User: The target is a DUF5648 domain-containing protein from Pleurotus: MKFSFGLIASAFLAVQAAALPSSAEVAKNLSRDAAICPTFNFVPALFSAYNSNLTDHYYATSELEMLKIWVKRGYTPILVNARIFEEQKVSTVPLFRLYNKAAQDHYYTIDEVERQEKKNQGYEDKAIVGYVYASPICGSTPWHRMYNTKLQDHYYTPDPNQVKDAVSRGYVWEAIAAYVYMP

The starting minibinder is: DDELFRAFRRLKKMFAELQKESSDDSSEIEKEIKELFEKFPNASKDEQQELLEKIIDAIEELKEKNKK

The predicted pose of the binder on its target:
């Protein structure tokens, strides 16, 4: 069941439709038509930081938020991970943040099925972090999600070299969580 | 660089940007923030940590007030 999302085979992607299409699935269908893309001069930074004691990654567009969790909770260093919109633009969907206190893990998704499944596992909705694409339109690139079972940590990056590095450190590639711009 | 000084410099930049956005500033909370910034360079490391936390909380309060 979980392997259907990671497959390259086009037939599996077409057949795996859930009972209700997710927001990611709806946006994929739109991208097969002519995508309408926002106009922009600048896309805000999505920052990342890591807490090695909690083994947890955190992402936000607010520099003040990142400074707050650095100073108060030890999430460091603050790096530019990607670029995403702070307000909804045409053809974009919300990126949700969820948190599981027992696992000390933040989870990010655009997919309503994933969001509900995580809530059933003890994750709680925390925020809409920003707005992203559900498919590779408008010059966007994959934002990869990896998971490390021993650390109970979800890690996200658009950089293929960072994906390779994470896998070498015990993370397993899980999915393309969204489509974003490079930092 | 010292991590506390990097955070201090980034908070100063953010505060300066917030002041540009305010047409009618709250002199009371902005005065508090300026006083906290002035204390930072000469404070001990433990005090610097506490000052940064207070600066962050005050900037959050200023941002909330400016939305009104």

How does it sit?

Model: Its first and third helices lie against a mostly helical patch of the target. Structures and binding effects here are all computed, not measured.

On helix 1, the binder's Glu3 and Ala7 touch target Trp70, while Arg10, Leu11 and Met14 gather around target Leu67, with Arg10 forming a salt bridge to target Glu63. On helix 3, Leu52, Ile56 and Ile59 cover target Val71, Lys68 and Leu64. Gln49 hydrogen-bonds to the Val71 backbone, and Asp57 and Glu60 pair with target Lys72 and Lys68, respectively.

User: Give me a call on the binder mutation M14Q: keep, cut, or indifferent?

Model: Indifferent; predicted binding is flat. Met14 rests against target Glu63, Leu64 and Leu67, whereas Gln14 hydrogen-bonds to Glu63. The polar contact may offset the lost packing. The starting design remains the running best.

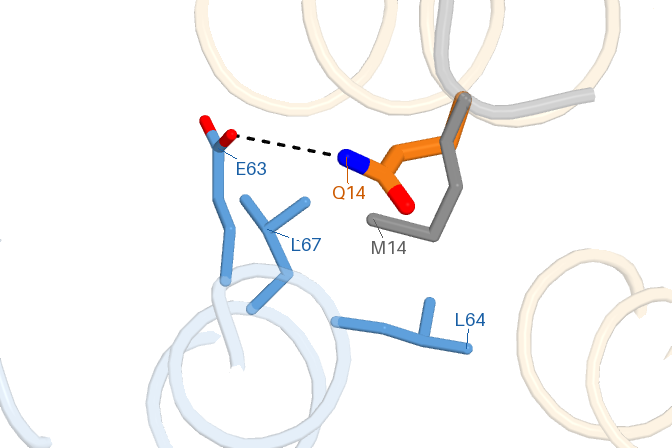
M14Q beside target Glu63, Leu64 and Leu67, with the old side chain gray, the new one orange and target residues blue. Dashes in these pictures mark polar contacts in a single prediction; some don't hold up in repeat predictions, and the text doesn't count them.

User: How do E3F and A7F together change binding?

Model: They sharply erode predicted binding. Both rings retain contact with target Trp70, with Phe3 adding Thr76 and Phe7 adding Leu67 and Ile78. However, binder Arg10, Ile56 and Glu60 each lose packing, so the added bulk may unsettle both helices. Neither mutation stays.

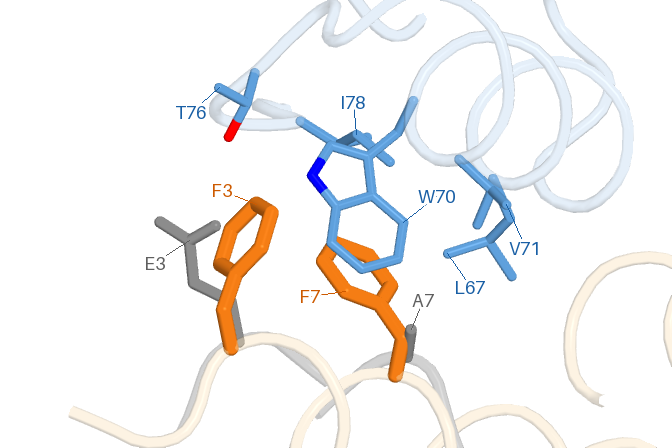
E3F and A7F with target Leu67, Trp70, Val71, Thr76 and Ile78.

User: Do E3W and I56M weaken or strengthen the grip?

Model: Neither; the modelled grip is essentially unchanged. Trp3 extends from target Trp70 to Val71, and Met56 adds Leu64 and Leu67 to its predecessor's contacts. Binder Glu60 loses its packing against Lys68, perhaps cancelling any gain. The running best stands.

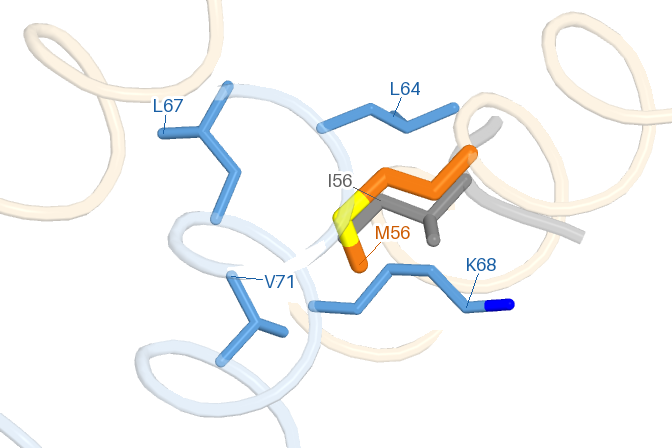
I56M among target Leu64, Leu67, Lys68 and Val71.

User: Do L52Q and E60K reduce affinity?

Model: Yes, predicted affinity falls steeply, and both are discarded. The variant has no reliable placement, so its contacts are unknown. Gln52 replaces a hydrophobic partner of target Val71, and Lys60 reverses the charge that pairs with target Lys68. Either could hurt.

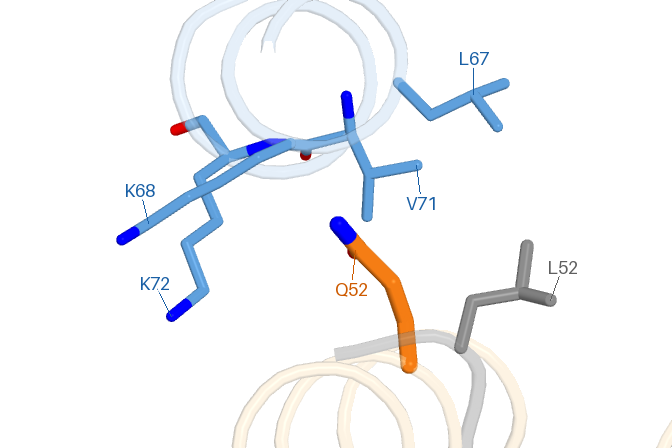
L52Q overlaid on the earlier design's pose, near target Leu67, Lys68, Val71 and Lys72.

User: What's the call on E3L with L11I?

Model: Indifferent; computed binding is level, so neither is adopted. Leu3 still touches target Trp70, and Ile11 still touches Leu67. Binder Arg10 and Met14 shed some packing, apparently at little net cost.

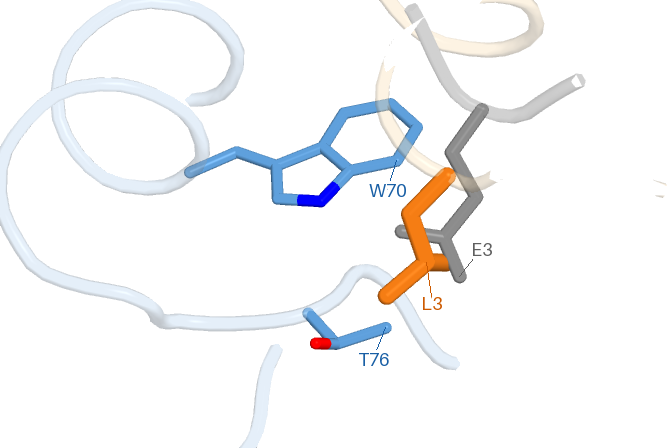
E3L beside target Trp70 and Thr76.

User: Briefly, what do R10K and L52F do to binding?

Model: They erode it in the prediction. Lys10 preserves the salt bridge to target Glu63 but loses Leu67, which Phe52 now reaches alongside Val71. Neighboring contacts reshuffle, with binder Ile56 leaving Val71 for Leu64. The blame cannot be divided, and both are dropped.

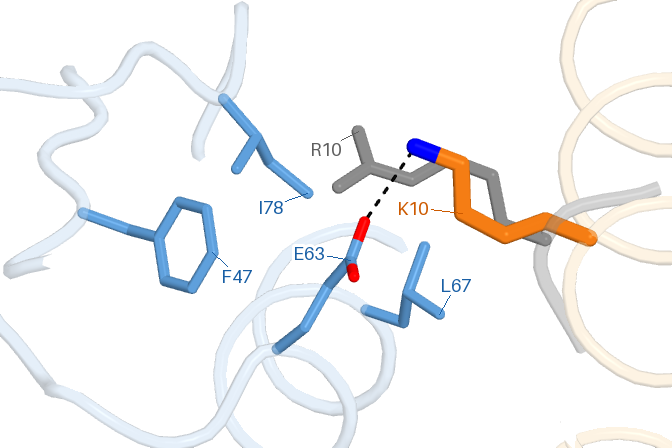
R10K with target Glu63, Leu67 and Ile78.

User: Does A7I loosen or tighten the hold?

Model: It is predicted to tighten it. Ala7 touches only target Trp70, while Ile7 also reaches Val71. Its compact, branched side chain probably fills hydrophobic space that alanine leaves empty. This variant becomes the running best.

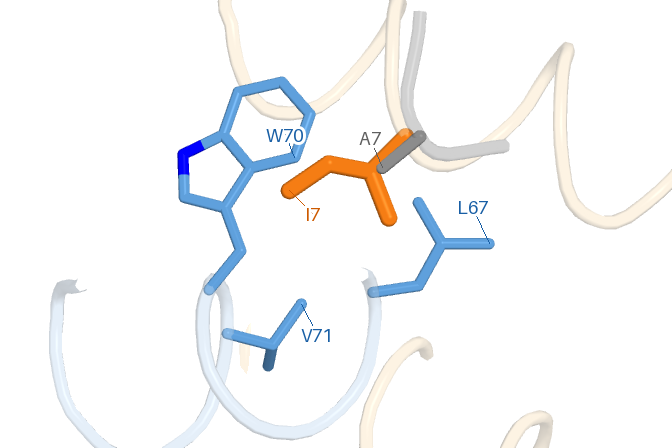
A7I beside target Leu67, Trp70 and Val71.

User: Does adding M14V and E53D lower affinity?

Model: No, predicted affinity rises. In the running best, Met14 touches target Glu63 and Leu64; Val14 keeps Leu64. Asp53 trades packing against target Val71 and Lys72 for a salt bridge to Lys72. That charge pairing or a neater fit at position 14 could be responsible. Both carry forward into the new running best.

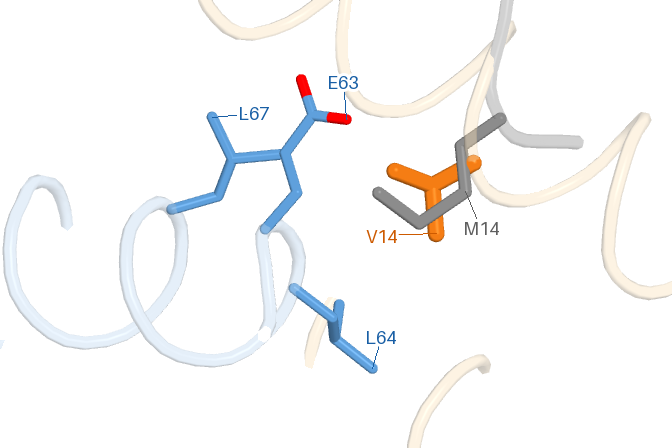
M14V near target Glu63, Leu64 and Leu67.

User: Keep, cut, or indifferent on E3S with D53W?

Model: Indifferent; modelled binding holds steady. Glu3 now hydrogen-bonds to target Trp70 and lies against it, whereas Ser3 only grazes it. Trp53 exchanges the Lys72 salt bridge for packing against Val71 and Lys72, which may compensate. The running best keeps Glu3 and Asp53.

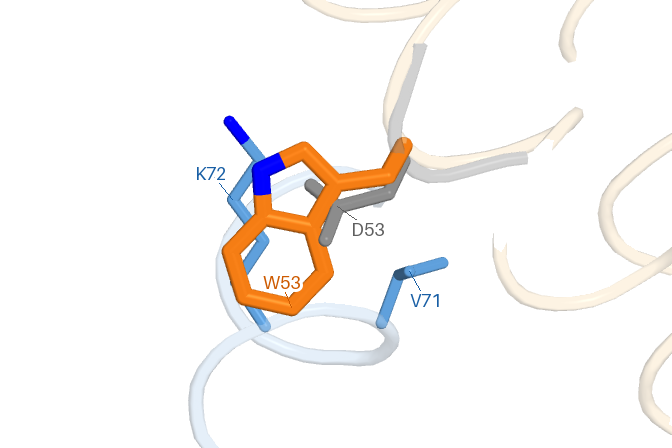
D53W beside target Val71 and Lys72.

User: How does V14L affect binding?

Model: It greatly erodes predicted binding, so Val14 stays. Both side chains touch target Leu64, and the contacts leave the drop unexplained. Since the longer methionine and glutamine are workable in earlier designs, shape may matter more than size.

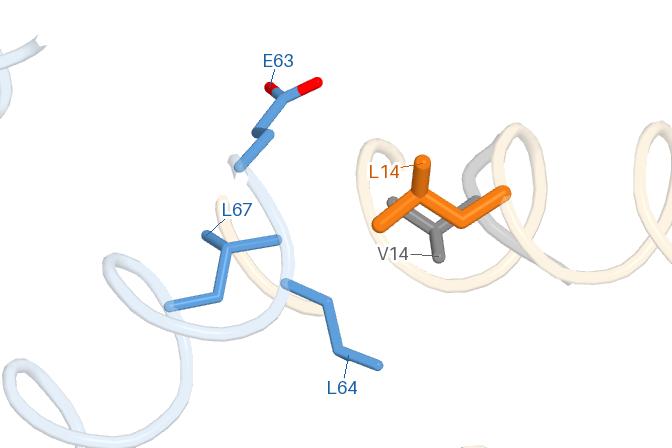
V14L near target Glu63, Leu64 and Leu67.

User: Is the grip weaker or stronger with I7L and E60N?

Model: Much weaker in the prediction, with no dependable binding arrangement. Leu7 changes the branching of the side chain against target Trp70 and Val71, and neutral Asn60 cannot form the salt bridge to Lys68. Their effects are inseparable here, and neither is retained.

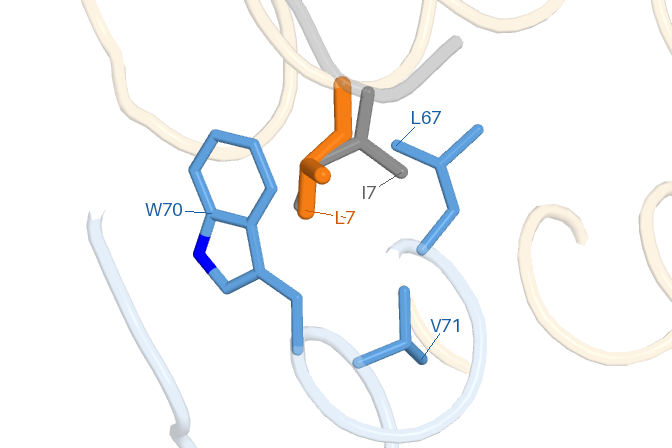
I7L with target Leu67, Trp70 and Val71.

User: Does A58L cost any affinity?

Model: No, computed affinity seems steady. Neither alanine nor leucine at this helix 3 position makes lasting contact with the target, which probably explains it. Ala58 stays.

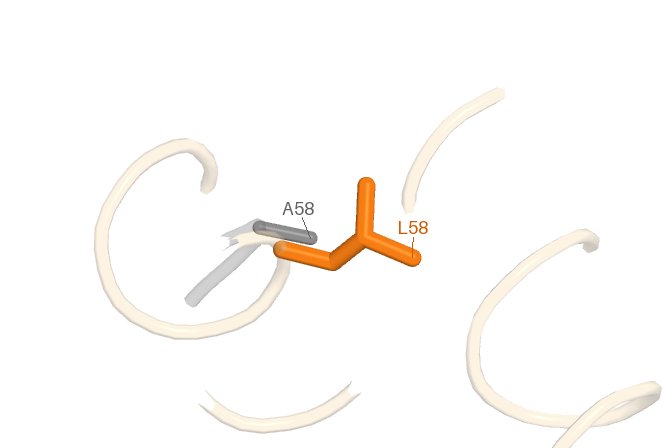
A58L, with no target residue close enough to draw.

User: Your call on I7Y with Q49L?

Model: Cut; predicted binding is far worse, and no trustworthy pose emerges. Tyrosine may crowd the space Ile7 fills beside target Trp70 and Val71. Leucine's side chain also cannot make Gln49's hydrogen bond to the Val71 backbone. Either or both could be responsible.

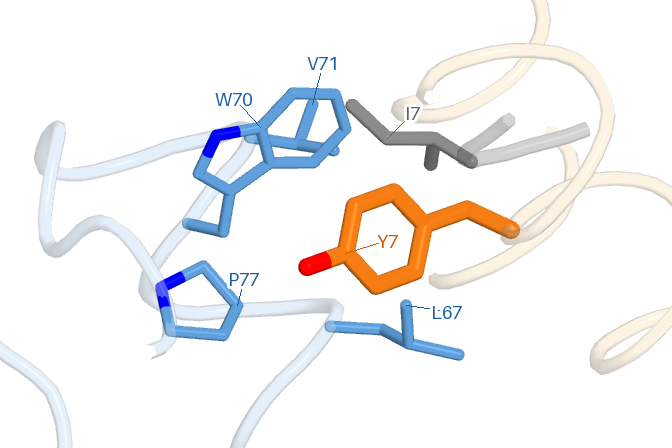
I7Y near target Leu67, Trp70, Val71 and Pro77.

User: What do R6M and I56V do to binding?

Model: They boost predicted binding. Arg6 lies against target Trp70 in the running best, and Met6 keeps that contact without the charge. Val56 retains target Lys68 but releases Val71, while binder Arg10 gains packing against target Ile78. The helices may settle more comfortably, though neither mutation earns sole credit. Both join the running best.

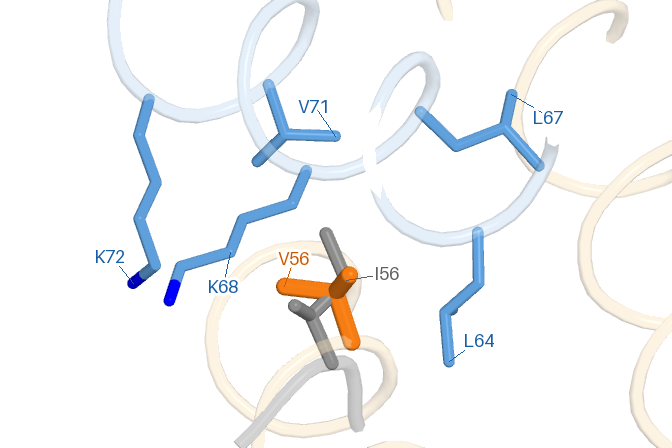
I56V among target Leu64, Leu67, Lys68, Val71 and Lys72.

User: Does K13R weaken or strengthen the grip?

Model: Neither; the expected grip is about the same. This helix 1 swap preserves the positive charge, and neither residue consistently touches the target. Lys13 remains.

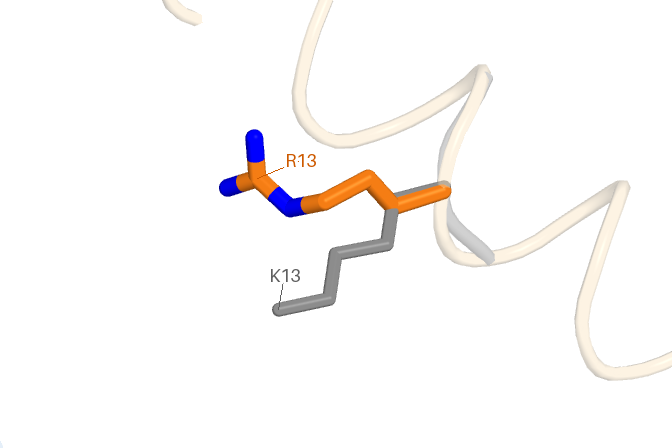
K13R, with no target residue near enough to show.

User: Does R10V reduce affinity?

Model: Yes, predicted affinity drops sharply, so Arg10 stays. Arginine pairs with target Glu63 and lies against Leu67 and Ile78. Val10 keeps only Leu67, and binder Val14 loses Leu64. Together with the lysine variant, this suggests that both charge and reach matter.

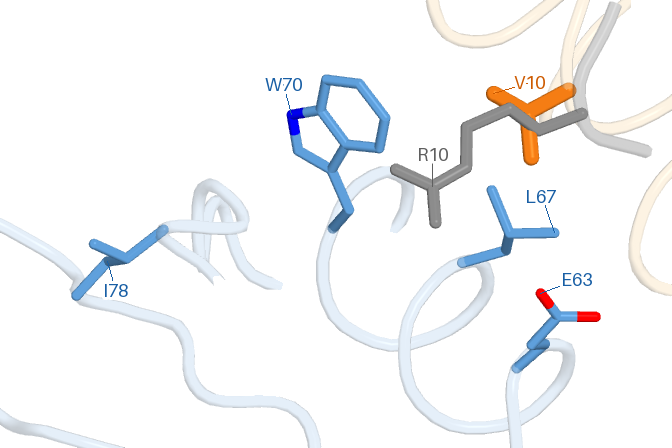
R10V with target Glu63, Leu67, Trp70 and Ile78.

User: Which design comes out best overall?

Model: The one carrying R6M, A7I, M14V, E53D and I56V. It is predicted to bind far better than the start, with a confidently modelled interface.

Its sequence is: DDELFMIFRRLKKVFAELQKESSDDSSEIEKEIKELFEKFPNASKDEQQELLDKIVDAIEELKEKNKK

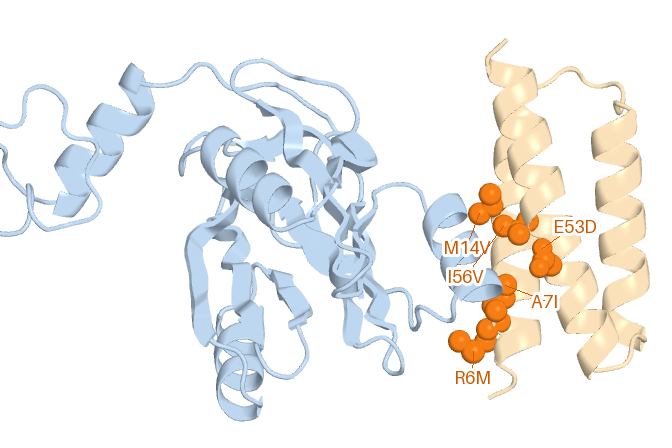
The final complex, with the target pale blue, the binder pale orange and side chains that differ from the start as orange spheres.

User: What does this target want from a binder?

Model: The predictions favor well-fitted hydrophobic side chains flanked by complementary charges. On binder helix 1, the clearest preferences are Ile7 against target Trp70 and Val71, Arg10 spanning Glu63, Leu67 and Ile78, and valine over leucine at position 14 beside Leu64. Met6 and Leu11 add packing against Trp70 and Leu67.

On helix 3, the favored design places Leu52, Val56 and Ile59 against target Val71, Lys68 and Leu64, with Gln49 hydrogen-bonding to the Val71 backbone. Acidic Asp53 and Asp57 face Lys72, and Glu60 faces Lys68. Evidence on this helix is less direct, since its contacting residues change only in paired mutations or not at all.

Binder positions 3 and 53 appear fairly tolerant, and the swaps at 13 and 58 offer no predicted gain. The predictions argue against shortening Arg10 or putting leucine at 14. More tentatively, they disfavor leucine or aromatic rings at 7, replacing Gln49 or Leu52, and losing the negative charge at 60.